Side-chain replacements in a nanobody against ribosome-binding factor A

The nanobody covered a mostly helical surface of bacterial ribosome-binding factor A. Leucines, isoleucines, alanines and glycines made much of this patch nonpolar, with a loop and a strand contributing alongside the helices, and lysines, glutamates and an asparagine supplied its polar groups. Every structure described here was computed, and the effect of each replacement was inferred from the predicted interface, not measured.

Target sequence: MESNRQKKISKILQQDLADILQGAARKGGLKGIIISVSKVSVTTDLSIAKVYLSVFPSGKADEILAGIKANTPLIKHEVSQRTKNQLRRTPNFMFFIDDSLDYIEKIDKSLKGIDNPINP

Starting nanobody sequence: EVQLVESGGGVVQPGRSLRLSCAASGFYIWFFPMHWVRQAPGKGLEWIGNIAFFGNIVYNPSLKSLVTISRDDSTNTLYLQMNSLRAEDTAIYYCARSFSLSTDPRLFDYWGKGTLVTVSS

Here is the predicted structure of the unmutated complex.
């Protein structure tokens, strides 16, 4: 369970990363590509931030993830400039693809087909 | 399906300028560090420079005054402008993609076939 400090930092990073990655995609002329940050999870010592990305179309996810990973120090520097009044140090980033929307959709379809209480 | 194709090489007189192109397909060059590397006859690989996210460019300090790296994101093409060419600039010139900001060519994952530049009178 995250502390209030971890939750606050996670929200700041989620917003800044979303703005940075969206801006990068627009400058790169990536028509039809949507990059969003669905979750950021910061470690207890605030040294690492796990960043979960959602990429549409999903067939581009691995490419976009690889490119973002390749440029991590530049992304960290950009975040640190935006957050210098809020964070003493910017965490190191780890980037992942978030497929939790697929899981949520699977649960939603399952609930539509489940007869209540006969077999739990 | 990642492909890098260099062009623009050839024979050029000393003191002249030359611009090399690297056409990329199968990925967006904007998202990856992209490098120029050269190999003179009988020599090892010499890293020239890169262009990365946000348009950040880093040059080999010994070549900084002689070269300019640019890219055109709309055509997915990387460029190397070379000026005041000398015989010692004779080499095969490669473009490459990397998975990090490292300048060590052993860490570059995709390479073009190279384009030969010969500086000769």
């Amino acid at each position: 369970m995250e502390s209030n400090r971890q939750k606050k930092i996670s929200k700041i990073l989620q917003q800044d990363l979303a703005d940075i990655l969206q801006g990068a995609a627009r400058k790169g002329g990536l028509k039809g590509i949507i990059i969003s940050v669905s979750k950021v999870s910061v470690t207890t010592d605030l040294s690492i931030a796990k960043v979960y990305l959602s990429v549409f179309p999903s067939g581009k996810a691995d490419e976009i993830l690889a490119g973002i990973k390749a440029n991590t120090p530049l992304i960290k520097h950009e975040v640190s400039q935006r957050t210098k009044n809020q964070l003493r140090r910017t965490p190191n980033f780890m980037f992942f693809i978030d497929d939790s929307l697929d899981y949520i959709e699977k649960i939603d379809k399952s609930l539509k087909g489940i007869d209540n209480p006969i077999n739990p | 399906e990642v492909q890098l194709v260099e062009s623009g090489g050839g024979v050029v007189q000393p003191g002249r300028s030359l611009r090399l192109s690297c056409a990329a397909s199968g990925f967006y060059i904007w998202f990856f560090p992209m490098h120029w590397v050269r190999q003179a006859p009988g020599k090892g690989l010499e890293w020239i420079g890169n262009i990365a996210f946000f348009g950040n460019i880093v040059y080999n300090p010994s070549l900084k005054s002689l070269v300019t790296i640019s890219r055109d994101d709309s055509t997915n093409t990387l460029y190397l402008q070379m000026n005041s060419l000398r015989a010692e600039d004779t080499a095969i010139y490669y473009c490459a993609r990397s998975f990090s900001l490292s300048t060590d060519p052993r860490l570059f994952d995709y390479w073009g076939k190279g384009t030969l530049v010969t500086v000769s009178s």

Residues are numbered sequentially along each chain, without an antibody numbering scheme. In the starting model, CDR1 laid Y28, W30, F31, F32 and P33 against the target. CDR2 added F53, F54 and N56, and CDR3 contributed mainly L101. Each step made one replacement in the template, the best design up to that point, and was judged against it.

1. F32→Y gave a predicted loss. In the template, this CDR1 phenylalanine lay against target E63, A66 and G67, a stretch of helix where small residues let a ring come close. The tyrosine variant could not be placed reliably on the target, so it was only an inference that the added hydroxyl lacked room or a partner. F32 was kept.

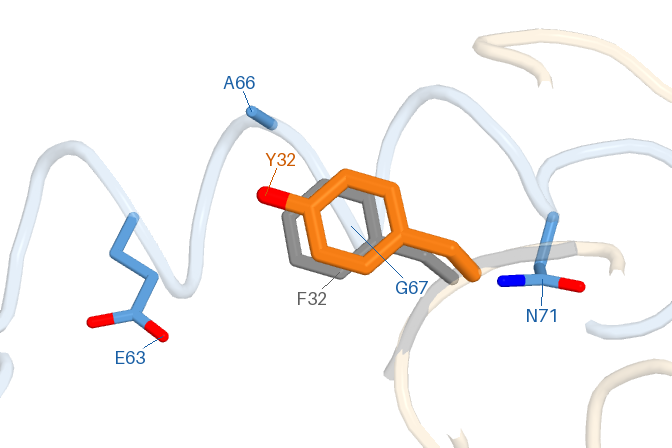
F32→Y beside target E63, A66, G67 and N71, with the old side chain in gray, the new one in orange and target residues in blue. Each close-up shows one of several predicted models, with close polar atoms joined by dashes; a bond that most other predictions lack is treated as absent in the text.

2. W30→M was predicted to be harmless, though no improvement. The CDR1 tryptophan had covered target A24, K27 and G28, whereas methionine touched target A24, A25 and L30. The flexible chain appeared to trade one set of contacts for another of similar worth, and the template stayed as it was.

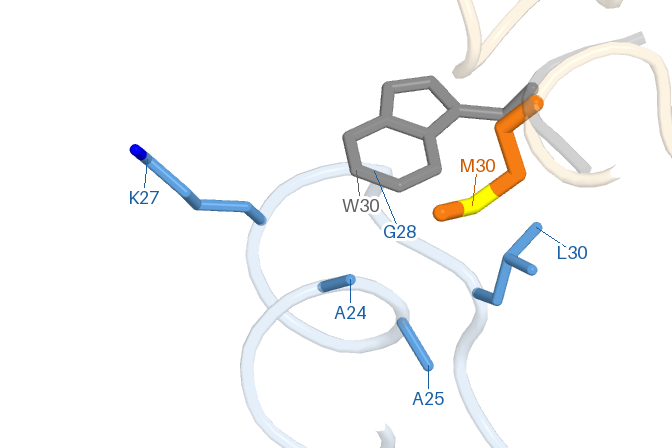
W30→M with target A24, A25, K27, G28 and L30.

3. F54→Y was predicted to be harmful. The CDR2 ring had rested against target I20, L74 and E78, and the variant yielded no dependable model of the complex. As at binder position 32, a hydroxyl may have been costly to accommodate in largely nonpolar surroundings. The template retained F54.

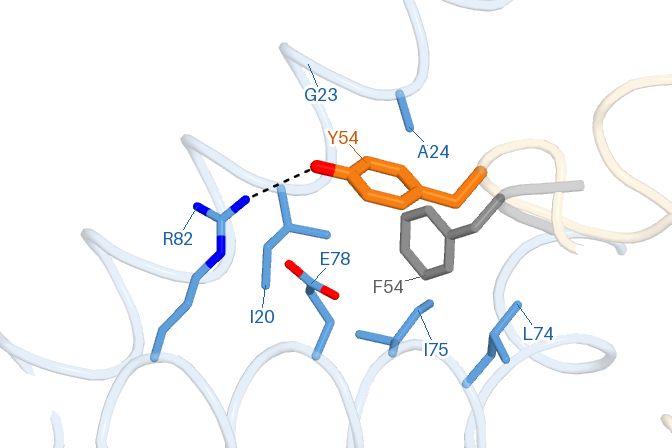
F54→Y among target residues including I20, L74, I75 and E78.

4. F32→V brought a large predicted loss. No trustworthy arrangement emerged to show what became of the contacts with target E63, A66 and G67. Valine is short and branched, and probably could not cover that flat stretch as a ring did. Together with step 1, this suggested a need for both the reach and the nonpolar character of phenylalanine, which remained.

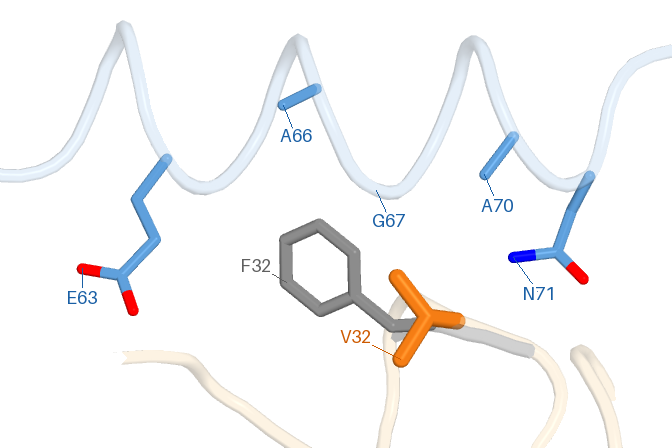
F32→V near target E63, A66, G67, A70 and N71.

5. F99→W, in CDR3, was predicted to be very harmful. F99 had only grazed target A70, and the variant's position on the target was uncertain, so the contacts did not explain the size of the effect. The larger indole may have disturbed the shape of the loop. The replacement was dropped.

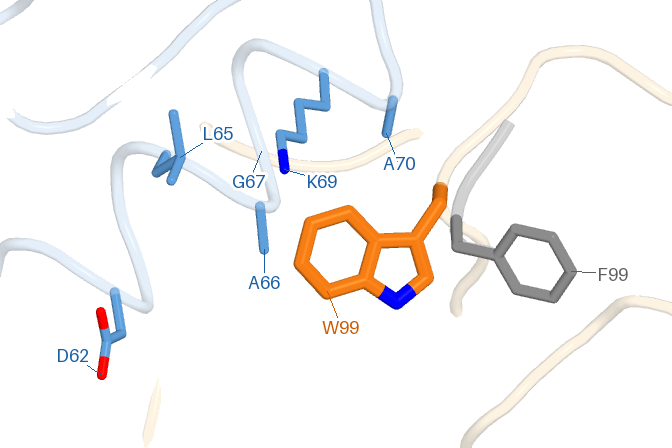
F99→W laid onto the template's pose, near target residues including A66, K69 and A70.

6. F53→M produced a predicted gain. The CDR2 phenylalanine had touched target L21, A24, N71 and I75. Methionine kept the packing against N71 and I75, as well as the backbone hydrogen bond to N71. Since the design improved while losing contacts, a slimmer, more adaptable side chain may have let the loop settle more comfortably against the helices. This variant became the template.

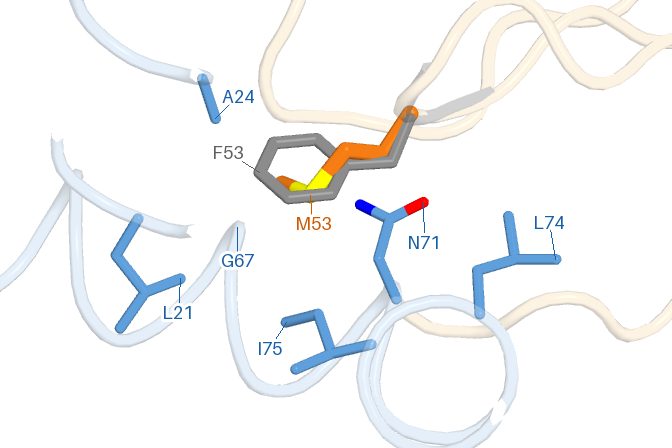
F53→M with target residues including L21, A24, N71 and I75.

7. L101→W led to a large predicted loss. Both side chains at this CDR3 position lay on target P73 and L74, and binder W30 even added a contact with target L30. The contacts therefore offered no clear cause, although a rigid indole may have fitted less easily than leucine. L101 stayed.

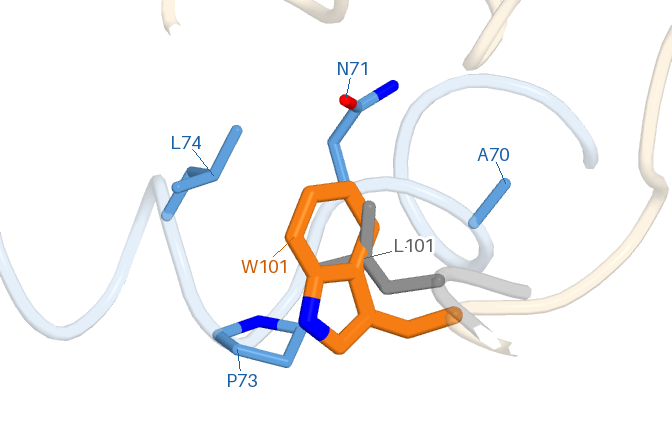
L101→W beside target A70, N71, P73 and L74.

8. N56→I left the prediction essentially unchanged. Asparagine and isoleucine each met target L74 from CDR2. Making the side chain nonpolar brought no evident benefit, even against a leucine, and N56 was retained.

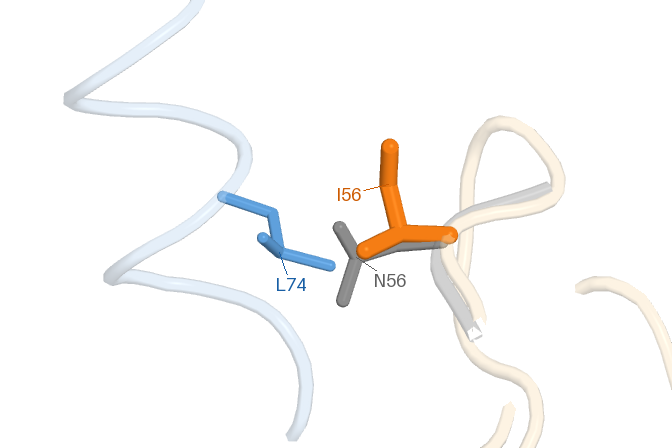
N56→I next to target L74.

9. G55→D was predicted to be helpful. Glycine at this CDR2 position had made no lasting contact with the target, but aspartate formed a salt bridge with target K27. The likely benefit was a complementary charge pair added beside the existing nonpolar contacts. D55 joined M53 in the template.

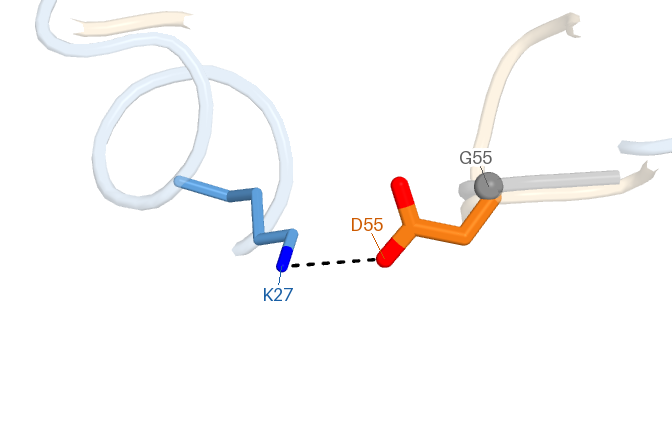
G55→D with target K27.

10. F27→H was neutral in the prediction. Either ring at this CDR1 position only brushed target E63. Elsewhere, binder framework residue D73 gained a contact with target G28, while binder Y28 stopped packing against target E63. These shifts seemed either minor or mutually offsetting, and F27 was kept.

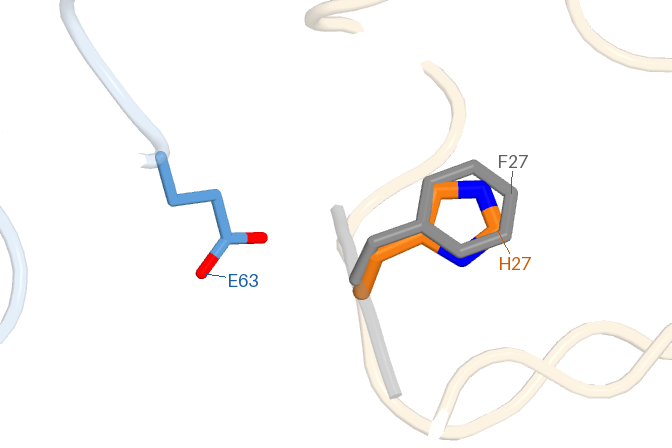
F27→H near target E63.

11. S100→Y gave neither a predicted gain nor a loss. The CDR3 serine had scarcely reached target A70, whereas tyrosine leaned on target P73. Its neighbour, binder L101, gave up its own contact with that proline and formed a hydrogen bond between its backbone and that of target A70. The new ring thus seemed to redistribute contacts without adding value, and it was not carried forward.

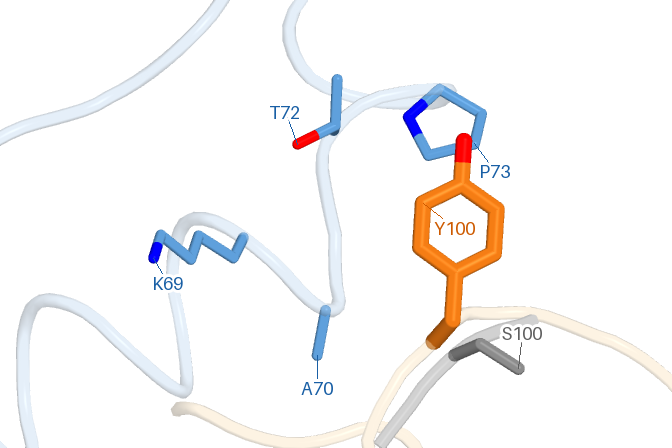
S100→Y beside target K69, A70, T72 and P73.

12. N56→Y was predicted to make no appreciable difference. Tyrosine preserved the contact with target L74 and added a hydrogen bond to target E78. Binder Y28 also reached target K60, and binder D73 reached target G28. These additions did not translate into a better design, perhaps in part because a surface hydrogen bond must compete with water. The template kept N56.

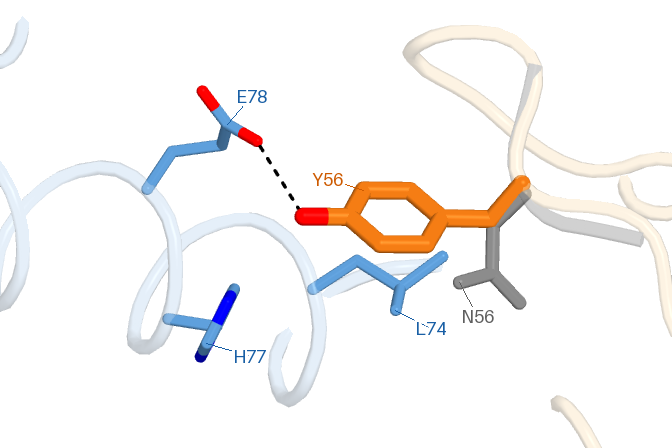
N56→Y with target L74, H77 and E78.

13. W30→L yielded a predicted gain. Tryptophan's contacts with target A24, K27 and G28 gave way to a contact between the new leucine and the target's own L30. Nearby, binder F27, Y28 and F31 gained packing against target E63, K60 and A25, respectively, although binder M53 lost target I75. Methionine had also reached target L30 in step 2, on an earlier template and without benefit, so that contact alone was an unlikely explanation. Leucine's compact, branched shape may have allowed the rest of CDR1 to sit closer. It entered the template alongside M53 and D55.

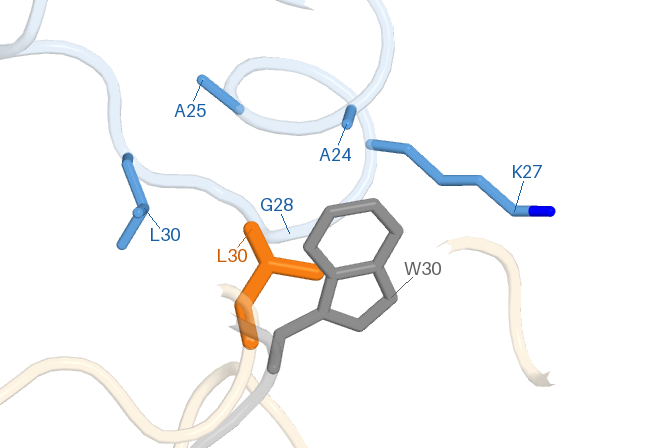
Binder W30→L with target A24, A25, K27, G28 and L30.

14. F31→H was predicted to be strongly harmful. This CDR1 phenylalanine had occupied a nonpolar site formed by target A25, L30, I35 and I64. Histidine kept target L30 and I64 and the backbone hydrogen bond to target N71, and it added a hydrogen bond to target E63, but it no longer reached A25 or I35. Binder F27 and Y28 also lost contacts, while binder L30 and M53 gained some. The new hydrogen bond apparently could not repay the cost of placing a polar ring among aliphatic side chains. F31 remained.

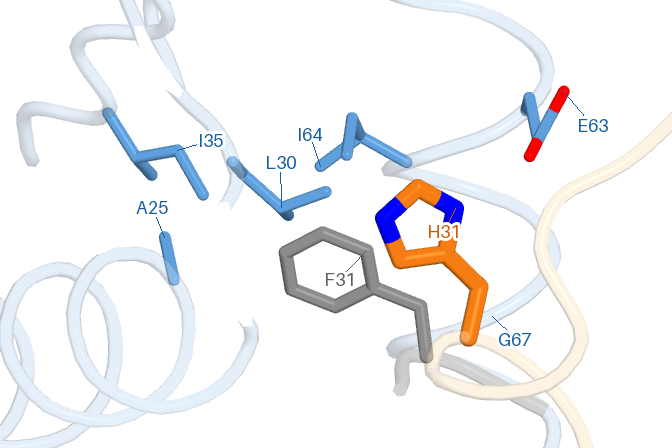
F31→H among target A25, L30, I35, E63, I64 and G67.

15. S98→V resulted in a predicted loss. Serine and valine alike made only marginal contact with target A70, leaving no explanation at the interface. A branched, nonpolar residue may have altered the conformation of CDR3 near its base. The template was unchanged.

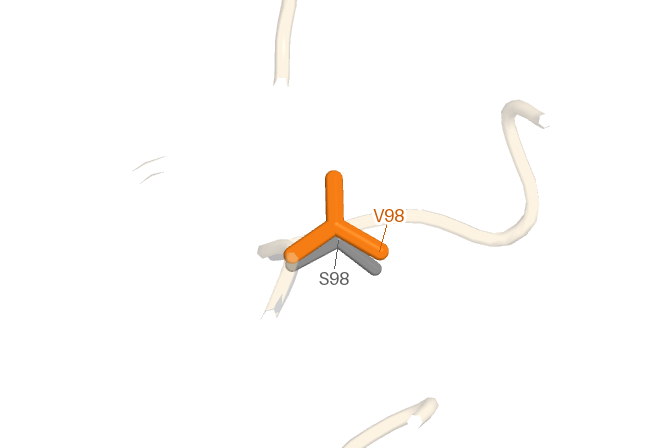
S98→V, with no target residue close enough to be drawn.

16. S100→R was predicted to be harmless but offered no advantage. Despite its length, arginine did no more than skim target A70, as serine had. Binder L101 again exchanged its packing against target P73 for a backbone hydrogen bond with target A70. The added charge found no partner on the target, and S100 stayed.

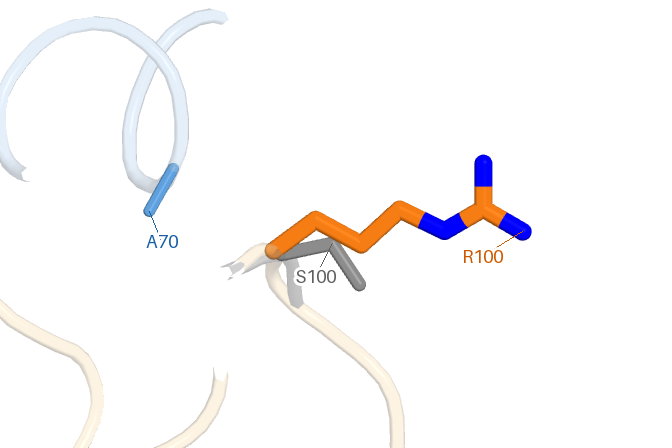
S100→R near target A70.

17. S100→F came out as a predicted loss. Phenylalanine, like serine, hardly touched target A70. Binder L101 made the same exchange as in steps 11 and 16, and binder M53 regained target I75. Because tyrosine and arginine had been tolerated, neither bulk nor the shift at L101 accounted for the result. One possibility was that this position preferred a side chain with a polar group. Serine was retained.

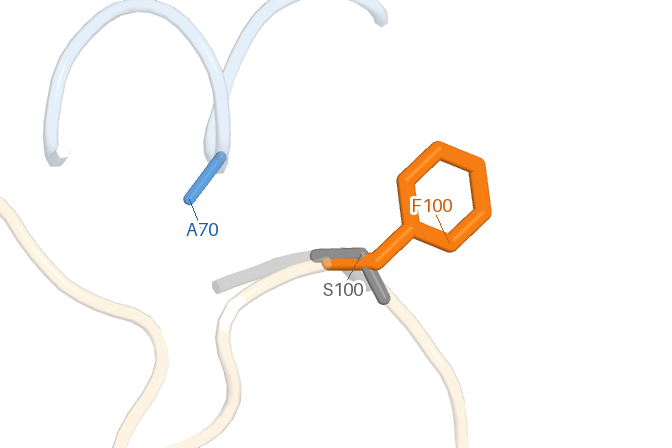
S100→F near target A70.

18. Y28→P caused a large predicted loss. The CDR1 tyrosine had lain against target L30, I33 and K60, with a backbone hydrogen bond to target E63. Proline made none of these contacts and touched only target I64. Around it, binder F27 lost target E63 and binder L30 moved from target L30 to A24, while binder F31 and M53 picked up target A24 and I75, respectively. Proline lacks both an aromatic ring and a backbone NH, and it restricts loop geometry, so any of these could have contributed. Y28 was kept.

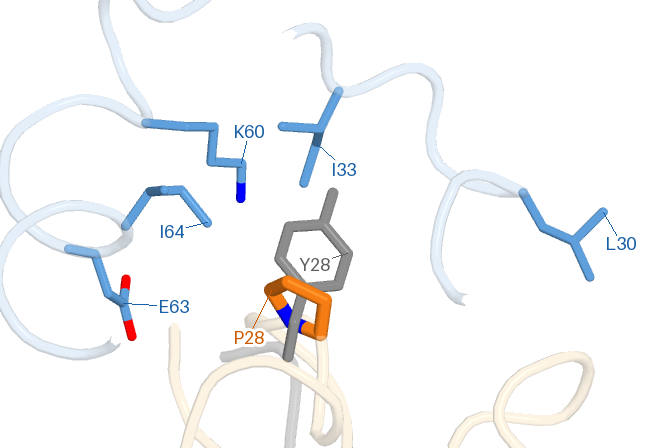
Y28→P with target L30, I33, K60, E63 and I64.

The best design of the series carried W30→L + F53→M + G55→D. It showed a large predicted gain over the starting nanobody, and its interface was modelled with confidence.

Final nanobody sequence: EVQLVESGGGVVQPGRSLRLSCAASGFYILFFPMHWVRQAPGKGLEWIGNIAMFDNIVYNPSLKSLVTISRDDSTNTLYLQMNSLRAEDTAIYYCARSFSLSTDPRLFDYWGKGTLVTVSS

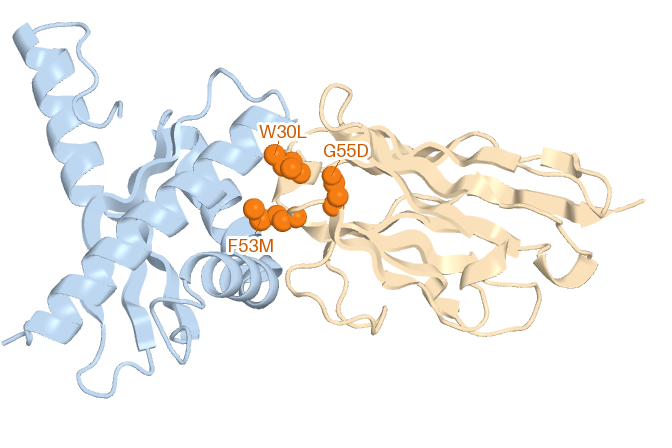
The whole final complex, with the target in pale blue, the binder in pale orange and the side chains that differ from the start as orange spheres.

For this target, the predictions favored a mostly nonpolar interface carried by CDR1 and CDR2. Aromatic residues supplied much of it: binder Y28 against target L30, I33 and K60, binder F31 in the aliphatic site around target I35 and I64, binder F32 over target A66 and G67, and binder F54 against target I20, L74 and I75. Backbone hydrogen bonds tied binder position 28 to target E63, and binder positions 31 and 53 to target N71. Between the rings, medium-sized nonpolar side chains were preferred, with leucine at binder position 30 and methionine at 53. Aspartate at 55 complemented target K27, and leucine at 101 suited target P73 and L74.

The predictions disfavored added hydroxyls at binder positions 32 and 54, valine at 32, a polar ring at 31 and proline at 28. In CDR3 they disfavored tryptophan at 99 or 101, valine at 98 and phenylalanine at 100, even where the original residue scarcely met the target. Binder positions 27 and 56 tolerated the alternatives tried, as did position 100 when the side chain carried a polar group, but extra contacts at these sites brought no predicted gain.